# Nanobody variants against an IS605 OrfB transposase

The target is an IS605 OrfB family transposase from Desulfurococcus amylolyticus, possibly a single domain of it.

Target sequence: MITLHLTTCSEGSDEKIIEFLKLFRDATQIVVNRIWSLDTIPSMKTLHKMFYKELRVYGFRAHHAKHVYSYARAIVKSARKRNSKKPILRKLTARIDRYDYKLDLESRTLILKLHNGYDARLSC

Starting nanobody, numbered sequentially along the chain: QVQLVESGGGLVQAGGSLRLSCAASGRLSSAYVIGWFRQAQGKEREFVATIASYLGRTYYTNSVKGRFTISRDDATNTVYLQMNSLKPEDTAIYYCAAFDILDWRTPPPRGPGEYWGQGTQVTVSS

This is the structural model for those sequences.
């Protein structure tokens, strides 16, 4: 599993990756808001029951959907441990399972599996 | 704040067509869905159709599949509902709404981040 952070690597980057990262951030924020409103932080099993199906129906691949609420859970847990206010996500980040990416060493690119059978690339 | 403005409602004979428009102003996150709901007199509000902002995924209630088509124009930030083969049972106030992806098939009537238009009347005569 990797955490993808979007930086100033604009040349060679697929615009669909940027749109995916925005969706992932925004979906994660929605789950953060839902968990934040609860007295206790739900288990991963409970979060799966609550959110997995709707994320899948919306269009996330299975591992991407799982990462939305697992990442959201980690963010809330960390913020509550610090006694911080509700987290607001600004950075374009995503956790990508090893089955959803390839590293192409010849072209120095990260190839991501997105919906519609479309592989997208991010390069520097 | 987001504002939603519907247009295109009216009176039409059974078998006819109407096209509803929903213009969105303001900033919606990419994890919001825009859709159409309807409420017939004396009945609860029911889901009609939604379209996702990412990948253009659509979802329809069974009673309108094959007759209604939801679409989106990203340039004008407008969502359309093309209603064909209209039946008297389609008579209702049609509402445009924006809500997050976790509620898009059974949205609550109220909540943070929920935005509703004023509604537009559609009347289908026999």
């Amino acid at each position: 599993m990797i955490t993808l952070h979007l930086t100033t690597c604009s040349e060679g980057s697929d615009e669909k990756i940027i749109e995916f990262l925005k969706l992932f951030r925004d979906a994660t924020q929605i789950v953060v808001n839902r968990i934040w409103s609860l007295d206790t932080i739900p288990s991963m099993k409970t979060l799966h029951k609550m959110f997995y199906k709707e994320l899948r129906v919306y269009g996330f691949r299975a591992h991407h959907a799982k990462h939305v609420y697992s990442y959201a859970r980690a963010i809330v847990k960390s913020a509550r441990k610090r006694n911080s206010k509700k987290p607001i996500l600004r950075k374009l980040t995503a956790r990508i399972d090893r089955y959803d990416y390839k590293l192409d060493l010849e072209s120095r690119t990260l190839i991501l599996k997105l919906h519609n059978g479309y592989d997208a690339r991010l390069s520097c | 704040q987001v504002q939603l403005v519907e247009s295109g409602g009216g009176l039409v004979q059974a078998g006819g067509s109407l096209r509803l428009s929903c213009a969105a102003s303001g900033r919606l996150s990419s994890a919001y869905v825009i859709g159409w709901f309807r409420q017939a007199q004396g009945k609860e509000r029911e889901f009609v159709a939604t379209i996702a902002s990412y990948l253009g995924r659509t979802y329809y209630t069974n009673s309108v599949k094959g007759r209604f088509t939801i679409s989106r124009d990203d340039a004008t930030n407008t969502v359309y509902l093309q209603m064909n083969s209209l039946k008297p049972e389609d008579t209702a106030i049609y509402y445009c709404a924006a809500f997050d992806i976790l509620d898009w098939r059974t949205p609550p009537p109220r909540g943070p981040g929920e935005y509703w238009g004023q509604g537009t009347q559609v009347t289908v005569s026999s």

All structures and binding effects here, however reasonable they look, are computed predictions and have not been measured.

1. The first variant combines Y32W, L55H, W104M and R105F. Binder Y32 only grazes the target, and binder L55 rests on target H115. In CDR3, W104 lies against target V57 and Y58 and hydrogen-bonds to E54, with which R105 forms a salt bridge. The set is predicted to be damaging, so the starting design remains the incumbent. No reliable pose emerges; losing the polar links to E54 may matter, but the replacements cannot be judged separately.

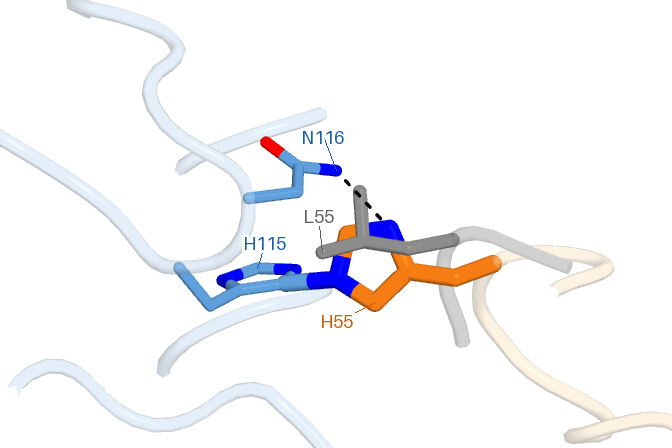
L55H beside target H115 and N116, with the old side chain gray, the new one orange and target residues blue. Here and below, any dashes link polar atoms that lie close in one sampled model; the description keeps to bonds found in a majority of the models.

2. Next come Y54D, D100R, I101V and R105I. Binder Y54 covers target F20, L23 and Y58, D100 pairs with target R34, I101 contacts target L55 and Y58, and R105 pairs with target E54. By the model, this variant is far less likely to bind. It cannot be placed with confidence. A carboxylate on a hydrophobic patch and an arginine facing R34 are both plausible causes.

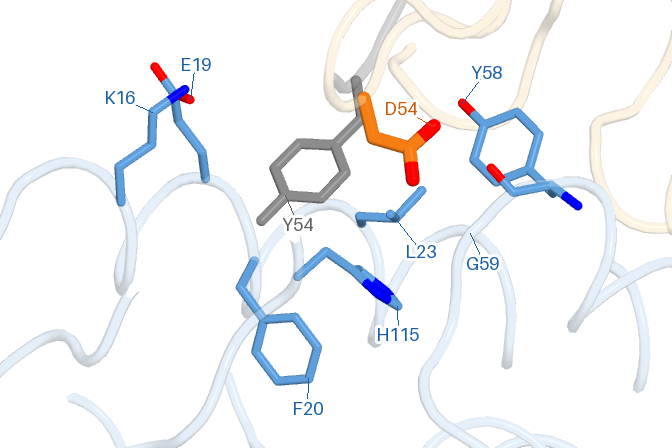
Y54D laid onto the incumbent's pose, near target F20, L23 and Y58.

3. S29D changes a CDR1 serine that sits against target D26. The prediction is that it is damaging. The aspartate keeps the contact but brings negative charges together, which probably outweighs a new hydrogen bond from binder S53 to target Y58.

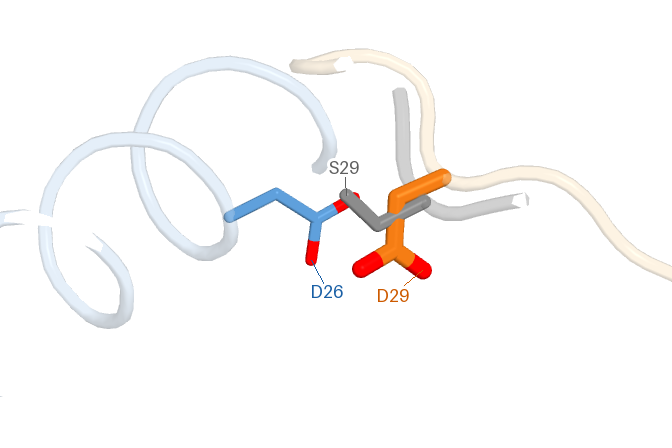
S29D next to target D26.

4. D100E lengthens the CDR3 acid that touches target I30 and pairs with R34. The model rates this variant less likely to bind. The pose shifts: E100 reaches target N33 and K86 instead, and binder S30 loses its hydrogen bonds to the backbone of target K22 and L23. Keeping the charge is apparently not enough when the reach changes.

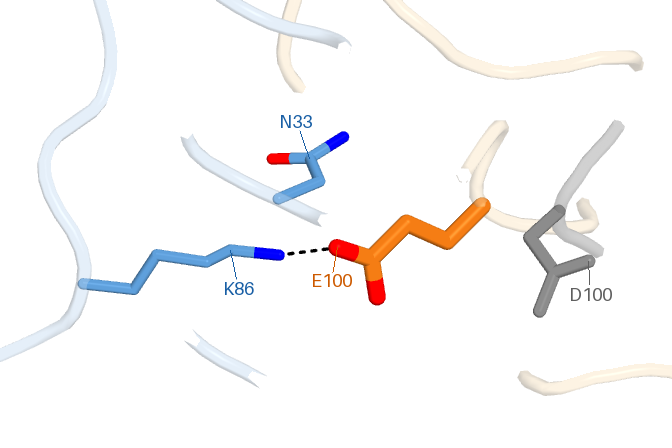
D100E with target N33 and K86, the old binder laid onto the new pose.

5. D100S puts a short, neutral side chain in place of the same partner of target R34. This is predicted to be damaging. Serine only brushes target I30 and R34, and the salt bridge is gone. Taken with the glutamate, this suggests that the site needs both the charge and the length of aspartate.

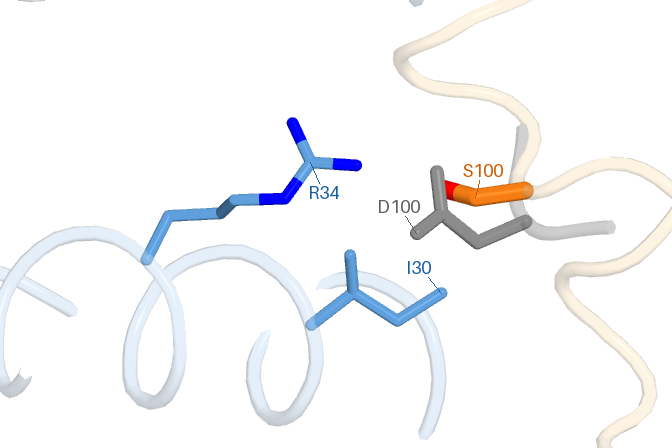
D100S facing target I30 and R34.

6. A31K replaces a CDR1 alanine tucked against D26, A27 and I30 on a target helix. Binding becomes much less likely, by the model, and no dependable pose is found. Lysine might seem a good partner for D26, but there is probably too little room for it.

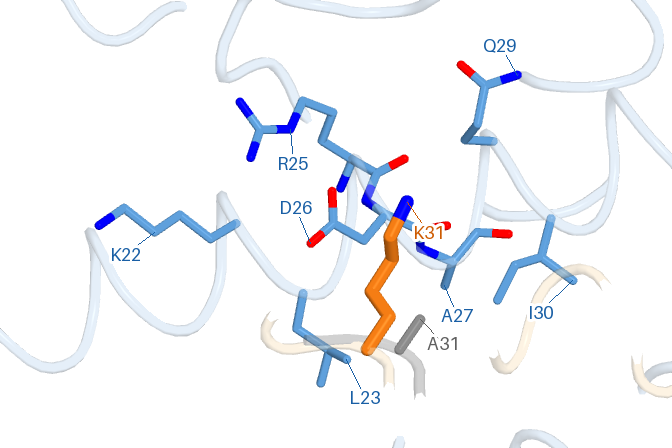
A31K laid onto the incumbent's pose, near target D26, A27 and I30.

7. This variant carries V33A, L55G, R57K and P108S. Binder V33 contacts target Y58, and binder L55 contacts H115. R57 skims target Y58, G59 and N116, while P108 has no lasting contact. Together they are predicted to be advantageous, and the variant becomes the incumbent. K57 hydrogen-bonds to the backbone of target V57, while A33 and G55 hardly reach the target and S108 stays clear. The backbones of binder Y32 and S53 now bond to target Y58, and S29 bonds to D26, though S30 loses bonds to K22, L23 and D26. Smaller side chains may let the loops settle around Y58, but no single replacement can be credited.

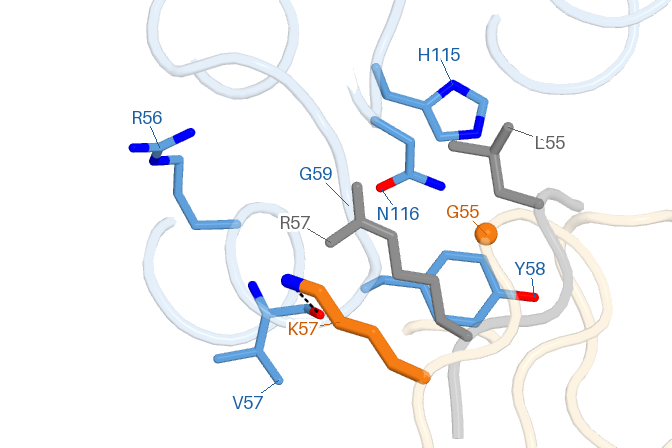
R57K and L55G near target V57, Y58, H115 and N116.

8. S29G, S53T, D103S and W104F are tried together. Binder S29 hydrogen-bonds to target D26, and the S53 backbone to Y58. D103 now only skirts target R34, and W104 spans V57 and Y58. The combination is less likely to bind, by the model. S103 gains a hydrogen bond to R34, but G29 and T53 lose theirs, and F104 keeps only V57. The weaker hold on Y58 and D26 could account for the result.

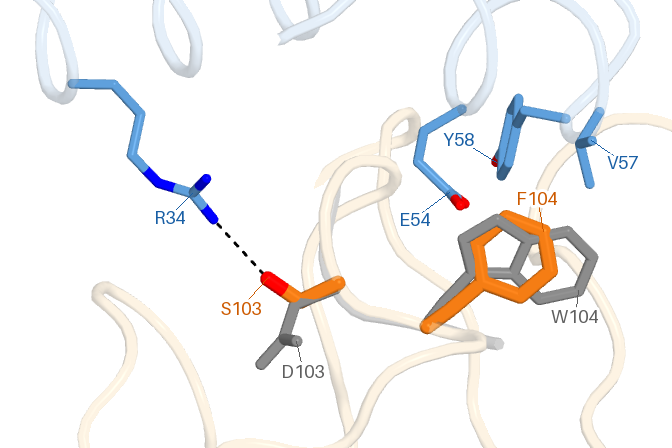
W104F and D103S with target R34, E54, V57 and Y58.

9. A31V enlarges the binder alanine, which in this incumbent rests on target D26. It is predicted to be severely damaging. Valine touches target D26, A27 and I30, but binder S29 stops leaning on D26 and I101 leaves I30. As with lysine, extra bulk seems to crowd the helix, here at the expense of neighboring contacts.

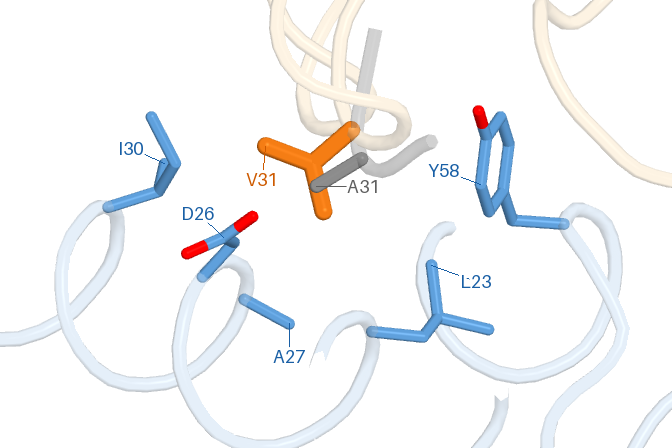
A31V among target L23, D26, A27, I30 and Y58.

10. The replacements here are A31G, S53K, Y54L and R105W. Binder A31 meets target D26, and S53 bonds through its backbone to Y58. Y54 lies along target E19, L23 and H115, hydrogen-bonding to the histidine, and R105 pairs with E54. The model finds the variant far less likely to bind. G31 makes only glancing contact and binder K53 nothing steady. L54 moves to target L23, D26, A27 and Y58, while W105 leans on target K53 without the salt bridge. Binder S30 and Y32 also lose their backbone bonds to Y58, so the damage may be shared among several losses.

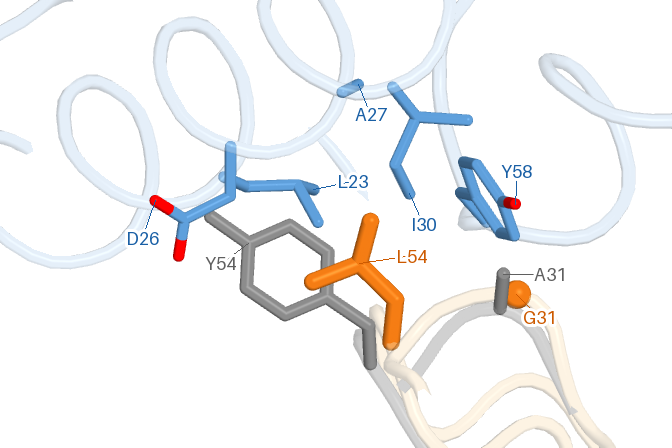
Y54L and A31G near target L23, D26, A27, I30 and Y58, the old binder laid onto the new pose.

11. I101L moves the branch point of a CDR3 side chain that contacts target I30, L55, Y58 and F60. The result is more likely to bind, by the model, and takes over as the incumbent. Leucine sits against target A27 and Y58, while binder S53 loses its backbone bond to Y58 and W104 leaves V57. The contacts alone do not explain the gain; leucine may simply fit between the helices with less strain.

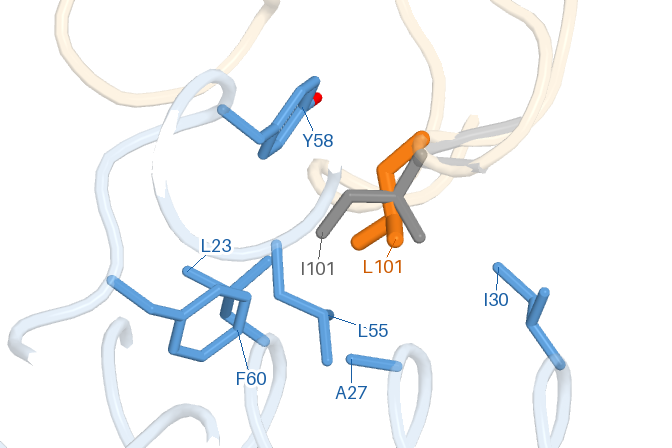
I101L among target A27, I30, L55, Y58 and F60.

12. A33V and L101I restore starting residues, alongside A52N and W104I. Binder A52, L101 and W104 all contact target Y58, L101 also reaches A27, and A33 lies just at the edge of Y58. A heavily damaging effect is predicted, and the pose becomes too uncertain to read. Undoing the leucine probably contributes, but every replacement here alters the surroundings of Y58.

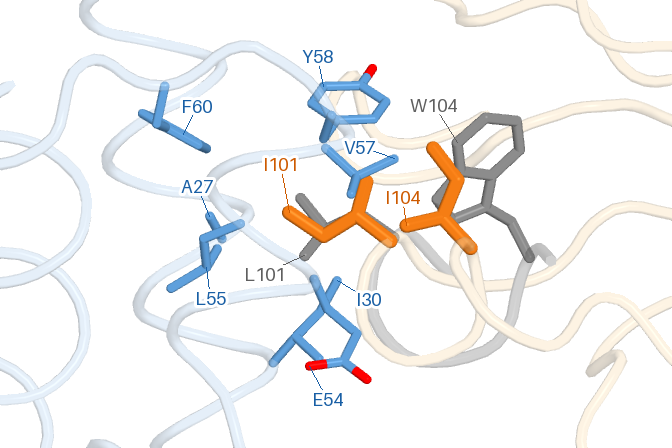
L101I and W104I near target A27, V57 and Y58.

13. S29N swaps the binder hydroxyl that hydrogen-bonds to target D26 for an amide. By the model, the variant is less likely to bind. Asparagine still touches D26 but makes no hydrogen bond. Since it is neutral, charge repulsion cannot be the whole problem at this position, and serine's compact hydroxyl appears to suit it better.

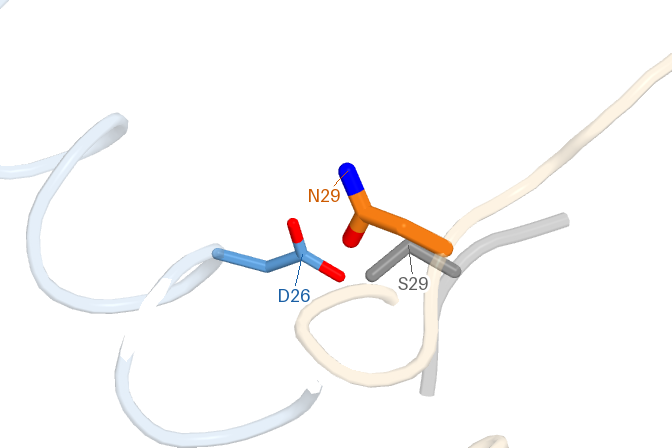
S29N beside target D26.

14. A52G removes a CDR2 methyl group that presses on target Y58. This is predicted to be advantageous and gives a new incumbent. Glycine scarcely touches Y58, while binder S30 regains hydrogen bonds to target D26 and the K22 backbone. Binder S29 gives up its bond to D26, and Y54 its bond to H115. The extra room or backbone freedom may let CDR1 seat better on the helix.

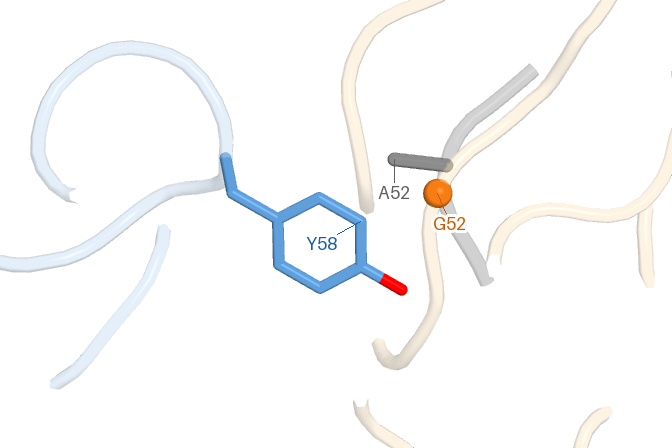
A52G next to target Y58.

15. S30N, Y32V, L102Y and R105F come as a group. Binder S30 hydrogen-bonds to target K22, L23, D26 and Y58, and the Y32 backbone to Y58. L102 nestles against target I30, R34 and F51, and R105 pairs with E54. The model makes binding far less likely and offers no trustworthy pose. Larger residues at the closely fitted positions 30 and 102 are reasonable suspects, as is the removal of the salt bridge.

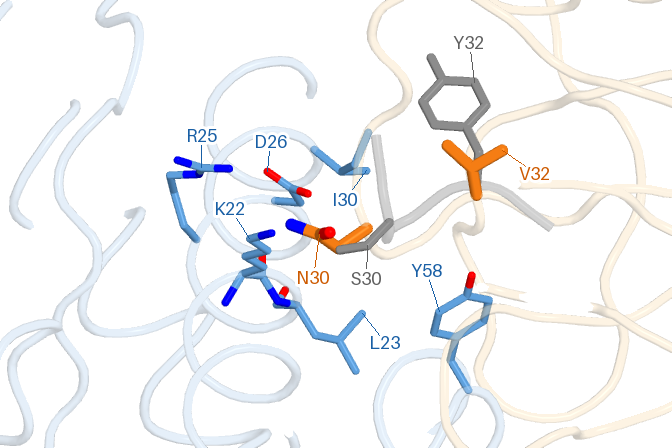
S30N and Y32V laid onto the incumbent's pose, near target K22, L23, D26 and Y58.

16. G56N adds a side chain to a CDR2 glycine that just reaches target N116, in a loop. The replacement is predicted to be damaging. Asparagine finds no steady partner, and binder S30 loses bonds to target K22 and D26, although S29 regains one to D26. A change in CDR2 conformation may be passed on to CDR1.

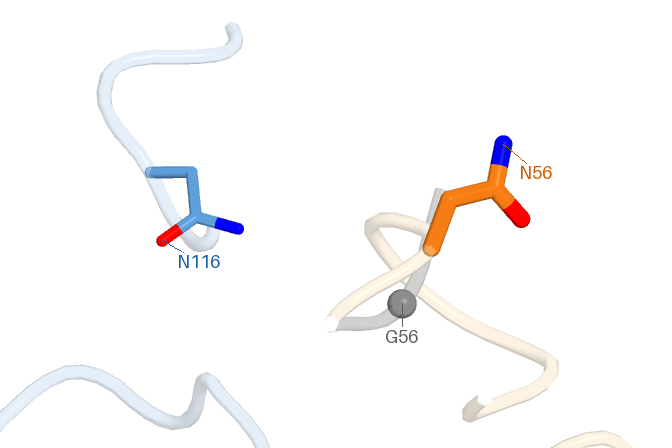
G56N near target N116.

The best design overall is variant 14, which carries V33A, A52G, L55G, R57K, I101L and P108S. By the model, it is far more likely to bind than the starting nanobody, and its interface is predicted with confidence.

Final sequence: QVQLVESGGGLVQAGGSLRLSCAASGRLSSAYAIGWFRQAQGKEREFVATIGSYGGKTYYTNSVKGRFTISRDDATNTVYLQMNSLKPEDTAIYYCAAFDLLDWRTPSPRGPGEYWGQGTQVTVSS

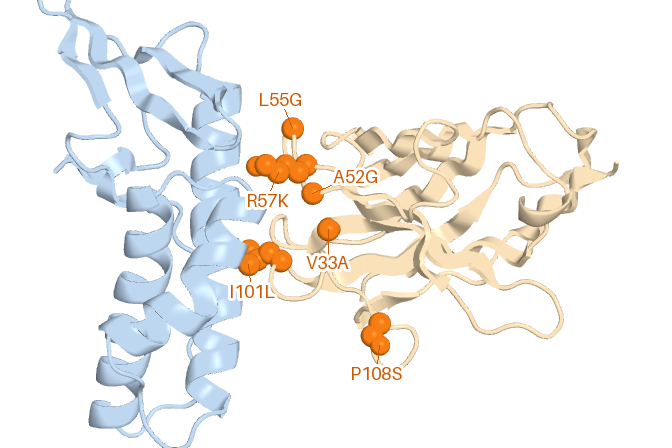
The final complex, with the target pale blue, the binder pale orange and side chains that differ from the start as orange spheres.

The predictions favor a binder that closely surrounds target Y58 and fits against the helix running from K22 to R34. In CDR1, they favor serines at 29 and 30 beside target D26, and alanine at 31. In CDR2, they favor glycine at 52 and 56, with S53 bonding to target Y58 and N116, and Y54 covering E19 and L23. In CDR3, leucine suits 101, and aspartate at 100 pairs with target R34, as does D103. Binder L102 and W104 supply hydrophobic contact, and R105 pairs with target E54, though these residues, like S30, S53, Y54 and D103, were only changed in groups. The things to avoid, by the model, are bulk at 31, an acid or amide at 29, asparagine at 56, and a longer or uncharged residue at 100.